# Mutating a minibinder against a bacterial protein phosphatase

The target is a serine/threonine protein phosphatase from a Bacillota bacterium.

Target sequence: MRVGGASDAGRVRKQNEDAFWFDERLLIVADGMGGHAAGDVAANLALNAARAAIAAESPGTGSREEVVRRAIAAANLEVYQRASGDPRLYGMGTTLTLAWIVEGRAVVGHVGDSRAYHATRERLLQLTADHSVVAELVRSGGLRESEAQFHPYRNLLTRAIGTAPHVEADVTSVDLGPGEALLLCTDGLTAVLDDAEIHRTLMEERDPQACALRLVEMANARGGPDNITAVVAVMEGR

Starting binder: GAGYEIRFYLEDPALAAVIDEEVAPYRPNDDGIGRVVQQPGRPKRFRVVVRLKDILPVLREVRENGAEEIWMSKL

In silico complex, binder last:
């Protein structure tokens, strides 16, 4: 796997409360929320706890899906316990989306409204479902997609890391063929770029680091209204 | 689980009883759904469990009564 990542505060926010990690086998994005830089604390704690939990797993301790669920549970507990011990951090939380890649198969774990995408020459597929009020209502038939786009509560999450003692992660997997890409991103990217623009950029800029930088640049060119994070992996050819 | 927990902060905790009365229509069974409850050990922090279909109307009542720091959890 060739990998790259970029993050920027954007053109409106004073601080960048996103966190990210990447190497050839593990990609992580987190979108931190909370006052007094508490979102930065939440995102970094969740990311580091999930990384450590995955790194500590021994061969034969169950499926990678089970390991990812335990890693996300560990991240949730770490943030929740830290917030409980410090009034300045109370109510902090973060999204967490990660992809663990072994032998061309990615296991994706997800809480919140950050996203993972699989890109082929033919299509861009969102692998994750947004854990937001409006997205849940659209999926259940209680709200139309057109109503969700500009809804007053469009940014309100139904699941986040660290805000309750327990959280349920969504876990899925995908096989990556040669030249196919995986994108993990926070909503600062998807709020201003549509799927067609994202897909085209992933297919045209084949260096993952240059691609991640280009995506962040494009979001900033559209006003950069939020923190912007993109992590890109490209499956190597034969 | 079919429920969602809405957690919030009230500068004036007396408004919790007002919210509790206003969300009574979203209390379909006597199972704790639609009841505003104080979070243990946190005198200005409250929670209410709702069904998915009731999230938006209950959020409206919670916000209209001055609630801040609103979080949700899917149960």
């Amino acid at each position: 796997m060739r990998v790259g990542g970029a993050s920027d505060a954007g053109r409106v926010r004073k601080q960048n409360e996103d966190a990210f990690w990447f190497d050839e086998r593990l990609l992580i994005v987190a979108d931190g929320m909370g006052g007094h830089a508490a979102g930065d604390v939440a995102a970094n704690l969740a990311l580091n706890a999930a990384r450590a939990a995955i790194a500590a797993e021994s061969p034969g301790t169950g499926s990678r899906e089970e390991v990812v669920r335990r890693a996300i549970a560990a991240a949730n507990l770490e943030v929740y316990q830290r917030a409980s011990g410090d009034p300045r951090l109370y109510g902090m939380g973060t999204t967490l989306t990660l992809a663990w890649i072994v032998e061309g198969r990615a296991v994706v774990g997800h809480v919140g409204d950050s996203r993972a995408y699989h890109a082929t020459r033919e299509r861009l597929l969102q692998l994750t479902a947004d854990h937001s009020v409006v997205a849940e209502l659209v999926r259940s038939g209680g709200l139309r997609e057109s109503e969700a786009q500009f809804h007053p509560y469009r940014n309100l999450l139904t699941r986040a890391i660290g805000t309750a003692p327990h959280v349920e992660a969504d876990v899925t997997s995908v096989d990556l063929g040669p030249g196919e890409a995986l994108l993990l991103c926070t909503d600062g990217l998807t709020a201003v770029l549509d799927d067609a623009e994202i897909h085209r950029t992933l297919m045209e800029e084949r260096d993952p680091q240059a691609c991640a930088l280009r995506l962040v640049e494009m979001a900033n060119a559209r006003g950069g209204p939020d923190n912007i994070t993109a992590v890109v992996a490209v499956m190597e050819g034969r | 689980g079919a429920g969602y927990e809405i957690r919030f902060y009230l500068e004036d905790p007396a408004l919790a009883a007002v919210i509790d009365e206003e969300v009574a229509p979203y209390r379909p069974n006597d199972d704790g759904i639609g009841r505003v409850v104080q979070q243990p050990g946190r005198p200005k922090r409250f929670r209410v469990v709702v069904r998915l279909k009731d999230i938006l109307p209950v959020l409206r009542e919670v916000r209209e009564n001055g609630a801040e720091e609103i979080w949700m959890s899917k149960l």

Every structure and change in binding described here is a computed prediction, not a measurement.

## 1. R7→L

The starting binder is the current lead. What does R7→L, in its first strand, do?

Result: The mutation is predicted to weaken binding. R7 hydrogen-bonds to the backbone of the target's T163, which a leucine side chain cannot do. That loss is a plausible cause, though the mutant cannot be placed reliably on the target. R7 stays.

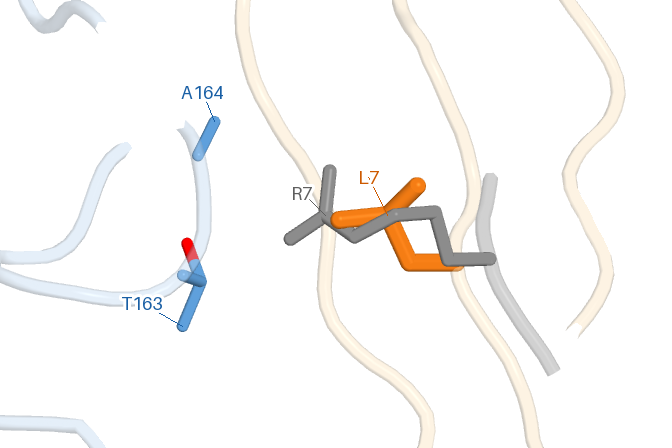
R7→L near the target's T163 and A164, with the old side chain gray, the new one orange and target residues blue. Dashes in these pictures mark polar contacts in a single prediction; the text counts only contacts that most of the models share.

## 2. R7→Q and L59→H

What if R7→Q is paired with L59→H in helix 2?

Result: Binding is predicted to weaken greatly, and neither mutation is kept. Glutamine may fall short of the target's T163, while polar histidine may fit poorly where L59 rests against the target's Y153 and L156. The new contacts are uncertain, and either change could be responsible.

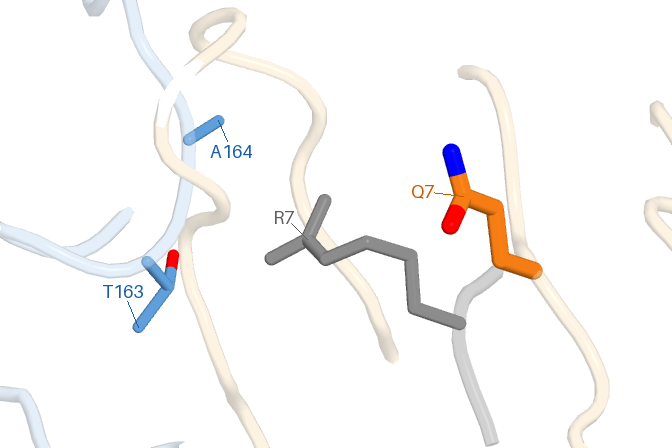
R7→Q, overlaid on the current lead's pose, beside target residues T163 and A164.

## 3. Y4→S and M72→F

How does the binder fare with Y4→S in strand 1 and M72→F in strand 3?

Result: This pair is predicted to weaken binding sharply and is dropped. Y4 hydrogen-bonds to the target's E136 and lies against E136 and T158, while M72 meets the target's V133, L156 and T158. No clear bound arrangement emerges, but serine probably lacks tyrosine's reach, and rigid phenylalanine may crowd its site.

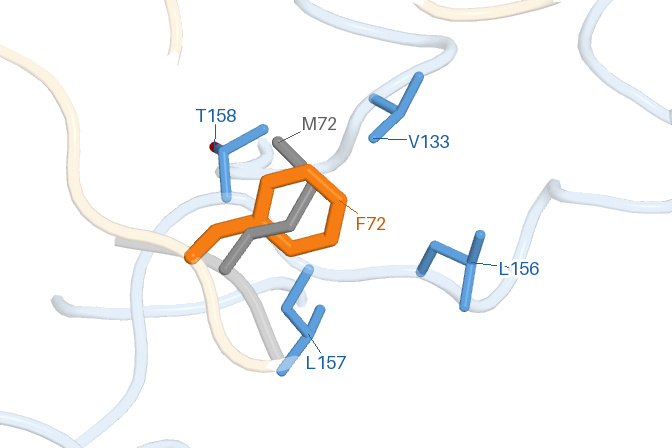
M72→F among target residues V133, L156, L157 and T158.

## 4. L52→P and I55→V

What follows from L52→P and I55→V, both in helix 2?

Result: Weaker binding is predicted, so the current lead stands. L52 touches the target's E136 and L137, and I55 touches its V133. Proline can distort a helix and valine shortens a hydrophobic side chain, though the mutant's placement is too doubtful to confirm either effect.

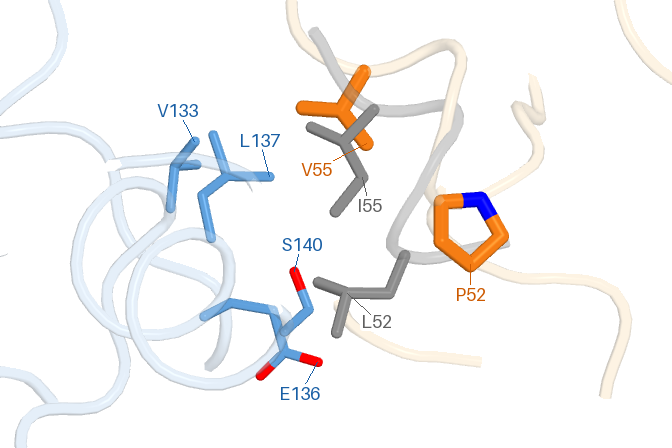
L52→P and I55→V with target residues V133, E136, L137 and S140.

## 5. R60→D and R63→D

What happens when R60→D and R63→D reverse two charges on helix 2?

Result: In this binder, the pair is predicted to weaken binding greatly and is set aside. R63 lies against the target's Y153, which R60 only grazes. The aspartates cannot be located with confidence, and the modest old contacts do not explain so large an effect.

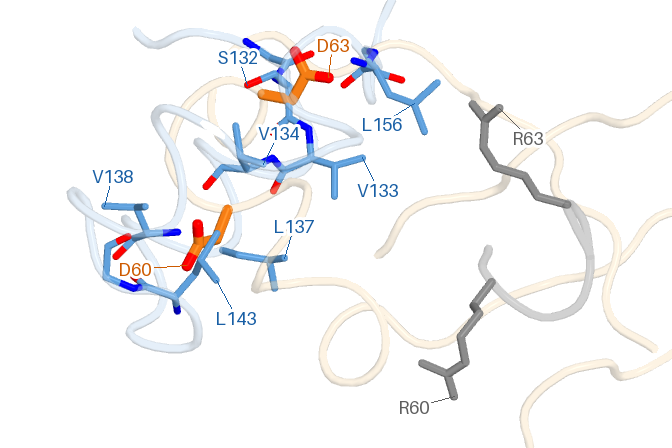
R60→D and R63→D, overlaid on the current lead's pose, with target residues including V133, L137, L143 and L156.

## 6. I55→R and M72→R

How do I55→R in helix 2 and M72→R in strand 3 affect binding?

Result: They are predicted to weaken it severely, and both are discarded. I55 and M72 share the target's V133, with M72 also reaching the target's L156 and T158. The mutant's position is unresolved, but burying charge against this largely hydrophobic patch is probably costly.

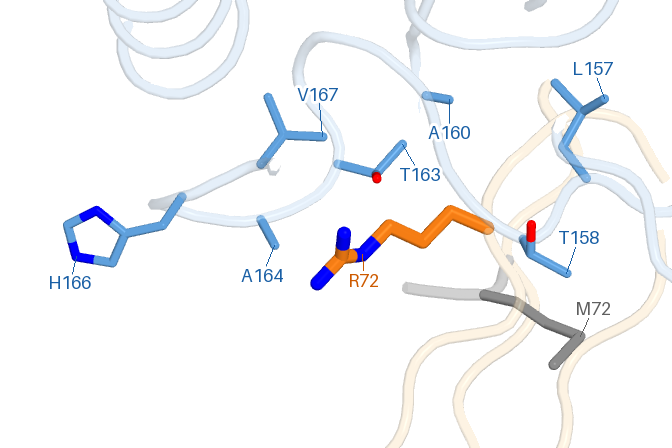
M72→R with target residues including L157, T158, T163 and A164.

## 7. R42→S and L56→S

What about R42→S in a loop, together with L56→S in helix 2?

Result: Much weaker binding is predicted, leaving the current lead in place. R42 hydrogen-bonds to the target's Y90, and L56 nestles against its L137, H151 and Y153. Small, polar serines may give up both interactions, although there is no dependable model of this complex.

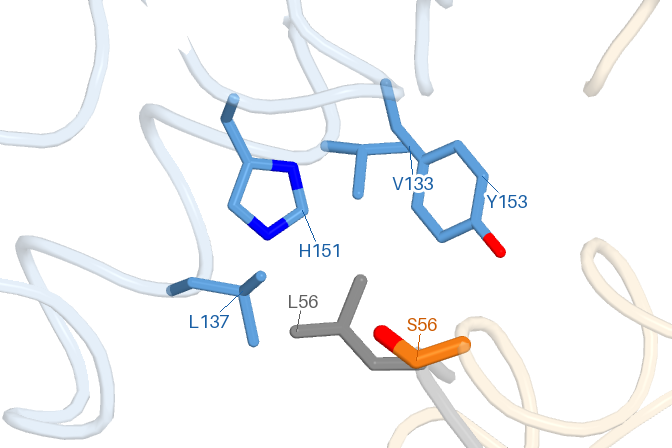
L56→S facing target residues V133, L137, H151 and Y153.

## 8. L56→N and R60→K

Where do L56→N and R60→K, both in helix 2, take the design?

Result: Together they are predicted to weaken binding markedly, and neither is retained. Lysine preserves the charge of R60, which only brushes the target's Y153. Suspicion therefore falls on polar asparagine replacing leucine beside the target's L137, but this mutant neither isolates that change nor yields trustworthy contacts.

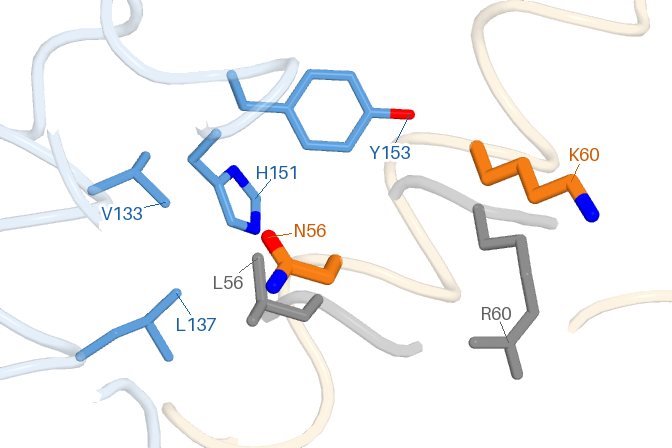
L56→N and R60→K with target residues V133, L137, H151 and Y153.

## 9. W71→Q

What is the effect of W71→Q in strand 3?

Result: This mutation is predicted to strengthen binding greatly, and the mutant becomes the current lead. W71 touches the target's M33, G91 and T163 and hydrogen-bonds to the G91 backbone. Glutamine keeps that bond and the packing against G91 and T163, giving up M33. A smaller, polar side chain may suit these target loops better than a bulky ring, though the contacts alone do not explain the gain.

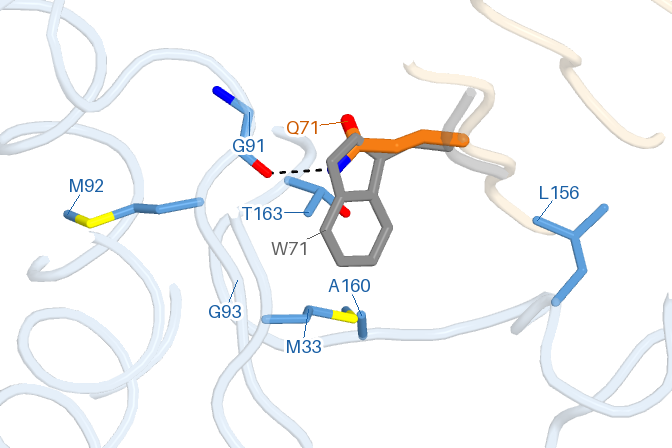
W71→Q with target residues including M33, G91 and T163.

## 10. R60→D and R63→D

With Q71 in the binder, what do R60→D and R63→D do on helix 2?

Result: Now the pair is predicted to strengthen binding, and both join the current lead. D60 hydrogen-bonds to the target's Y153, which R60 hardly reached, while D63 has less contact with that ring than R63 had. The new bond may help, but the same pair fared badly in mutant 5. Its value evidently depends on binder position 71, perhaps through how the binder sits.

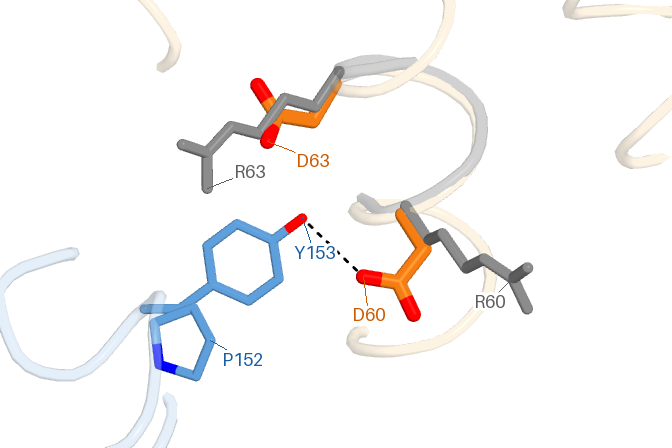
R60→D and R63→D beside target residues P152 and Y153.

## 11. S73→V

How does binding respond to S73→V in strand 3?

Result: Predicted binding is essentially unchanged, so the current lead keeps S73. Either side chain only skims the target's T158, T163 and A164. Nearby shifts may cancel out: binder residues M72 and K74 gain contact with the target's T158, while I70 loses the target's L156 and Q71 stops packing against its G91.

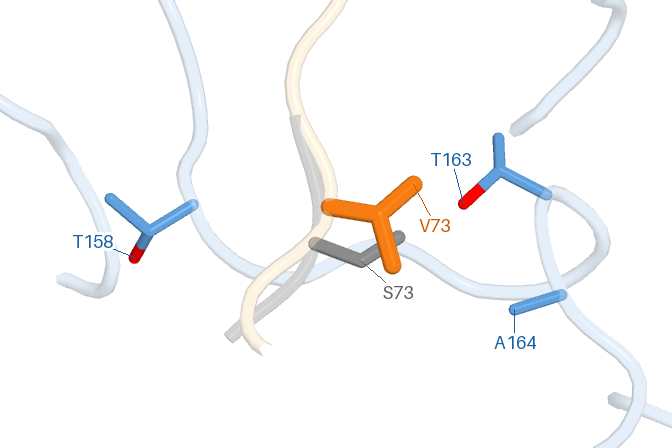
S73→V near target residues T158, T163 and A164.

## 12. K74→Y

What comes of K74→Y, one step further along strand 3?

Result: Binding is predicted to weaken sharply, and K74 stays. Its backbone hydrogen-bonds to that of the target's T158, and it lies against the target's R159 despite their like charges. Tyrosine removes that repulsion, yet the mutant finds no convincing placement. The ring may disturb the backbone pairing.

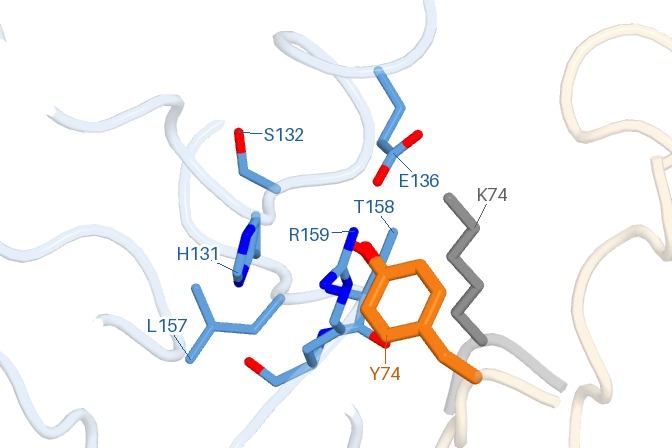
K74→Y, overlaid on the current lead's pose, with target residues including E136, T158 and R159.

## 13. I33→D and Q71→K

What if I33→D in a loop accompanies Q71→K in strand 3?

Result: The combination is predicted to weaken binding greatly and is not adopted. Lysine may not reproduce Q71's hydrogen bond to the target's G91 backbone. The binder's I33 has no consistent target contact, so aspartate there might act through the fold. With the new contacts unknown, the cause remains open.

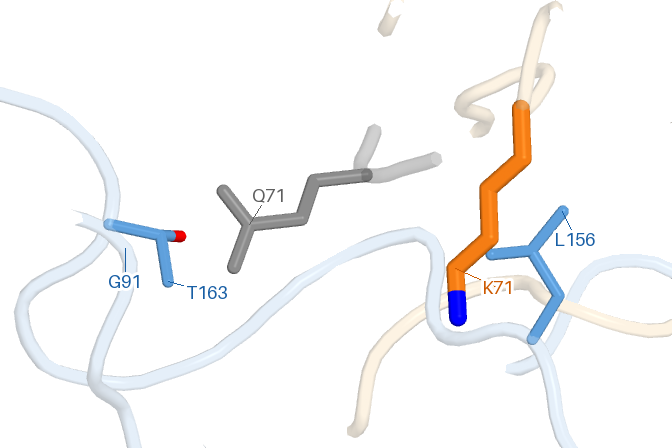
Q71→K, overlaid on the current lead's pose, with target residues G91, L156 and T163.

## 14. R45→W and L59→E

How does a mutant with R45→W in strand 2 and L59→E in helix 2 compare?

Result: Far weaker binding is predicted, and the current lead holds. R45 leans on the target's Y90. L59 sits among the target's V133, Y153 and L156, with a backbone hydrogen bond to Y153. The bound geometry is unclear, but glutamate probably suits that hydrophobic site poorly, and tryptophan's bulk may also matter.

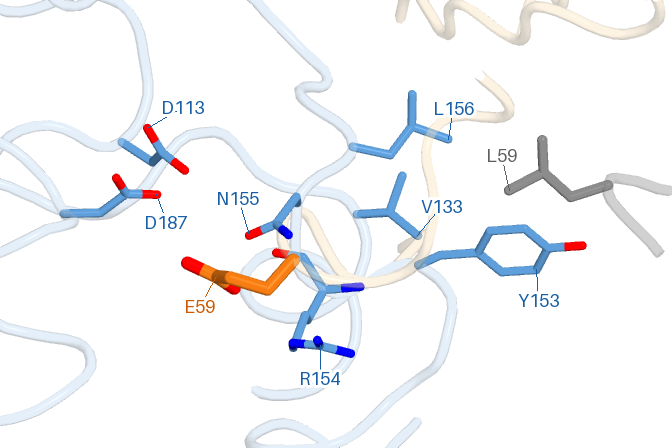
L59→E, overlaid on the current lead's pose, with target residues including V133, Y153 and L156.

## 15. M72→V and S73→V

What do M72→V and S73→V do side by side in strand 3?

Result: They are predicted to strengthen binding, and both enter the current lead. M72 touches the target's V133 and L156, whereas V72 touches its V133 and T158. V73 remains peripheral. Binder residues L52, I55 and K74 gain packing against the target's E136, L137 and T158, respectively, while L56, I70 and Q71 lose theirs against its H151, L156 and G91. Since S73→V alone made little difference, M72→V probably drives the gain, perhaps because compact valine favors a strand.

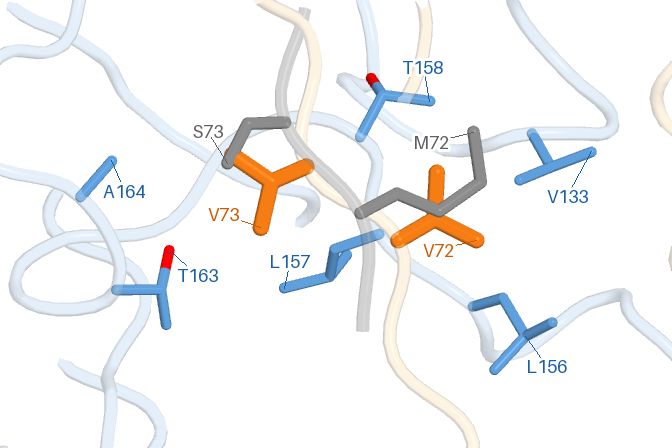
M72→V and S73→V with target residues including V133, L156, T158 and T163.

## 16. R45→H and V72→P

What happens with R45→H in strand 2 and V72→P in strand 3?

Result: These mutations are predicted to weaken binding greatly, and neither is kept. H45 scarcely reaches the target's Y90, where R45 rested. P72 loses the target's V133 and only grazes its T158. The binder's I70 regains the target's L156, but Y4 loses its hold on the target's E136, and Q71 its hydrogen bond to the target's G91. Proline may distort the strand and shift the interface, though histidine could contribute.

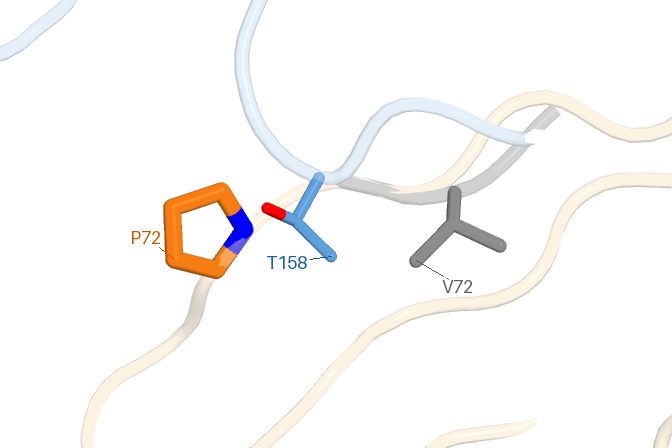
V72→P beside the target's T158, with the old binder overlaid on the new pose.

## What this target wants from a binder

The best design is mutant 15, which carries R60→D, R63→D, W71→Q, M72→V and S73→V and is predicted to bind far more strongly than the start.

Final sequence: GAGYEIRFYLEDPALAAVIDEEVAPYRPNDDGIGRVVQQPGRPKRFRVVVRLKDILPVLDEVDENGAEEIQVVKL

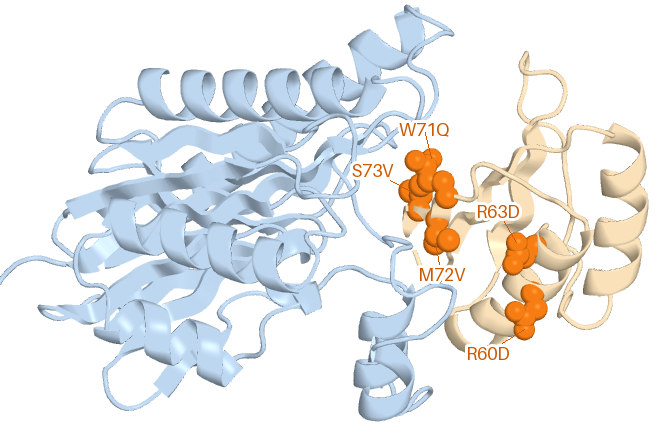
The whole final complex, with the target pale blue, the binder pale orange and side chains that differ from the start as orange spheres.

The predictions favor a hydrophobic center, with binder residues L52, I55, L56, L59 and V72 covering the target's V133, L137, Y153 and L156. Every mutant that puts a polar residue, a charge or proline at these positions fares worse, although each carries two mutations.

Around that center, they favor well-placed hydrogen bonds: Y4 to the target's E136, R7 to its T163 backbone, Q71 to its G91 backbone, and the K74 backbone to that of its T158. The binder's Q39, R42 and R45 gather around the target's Y90. Glutamine in place of tryptophan at binder position 71 gives the clearest predicted gain, and the aspartates at 60 and 63, beside the target's Y153, help only once it is present.

The predictions argue against leucine at binder position 7 and tyrosine at 74, while position 73 accepts serine or valine. Extra bulk is no dependable advantage, since the favored design has smaller side chains than the start at both 71 and 72.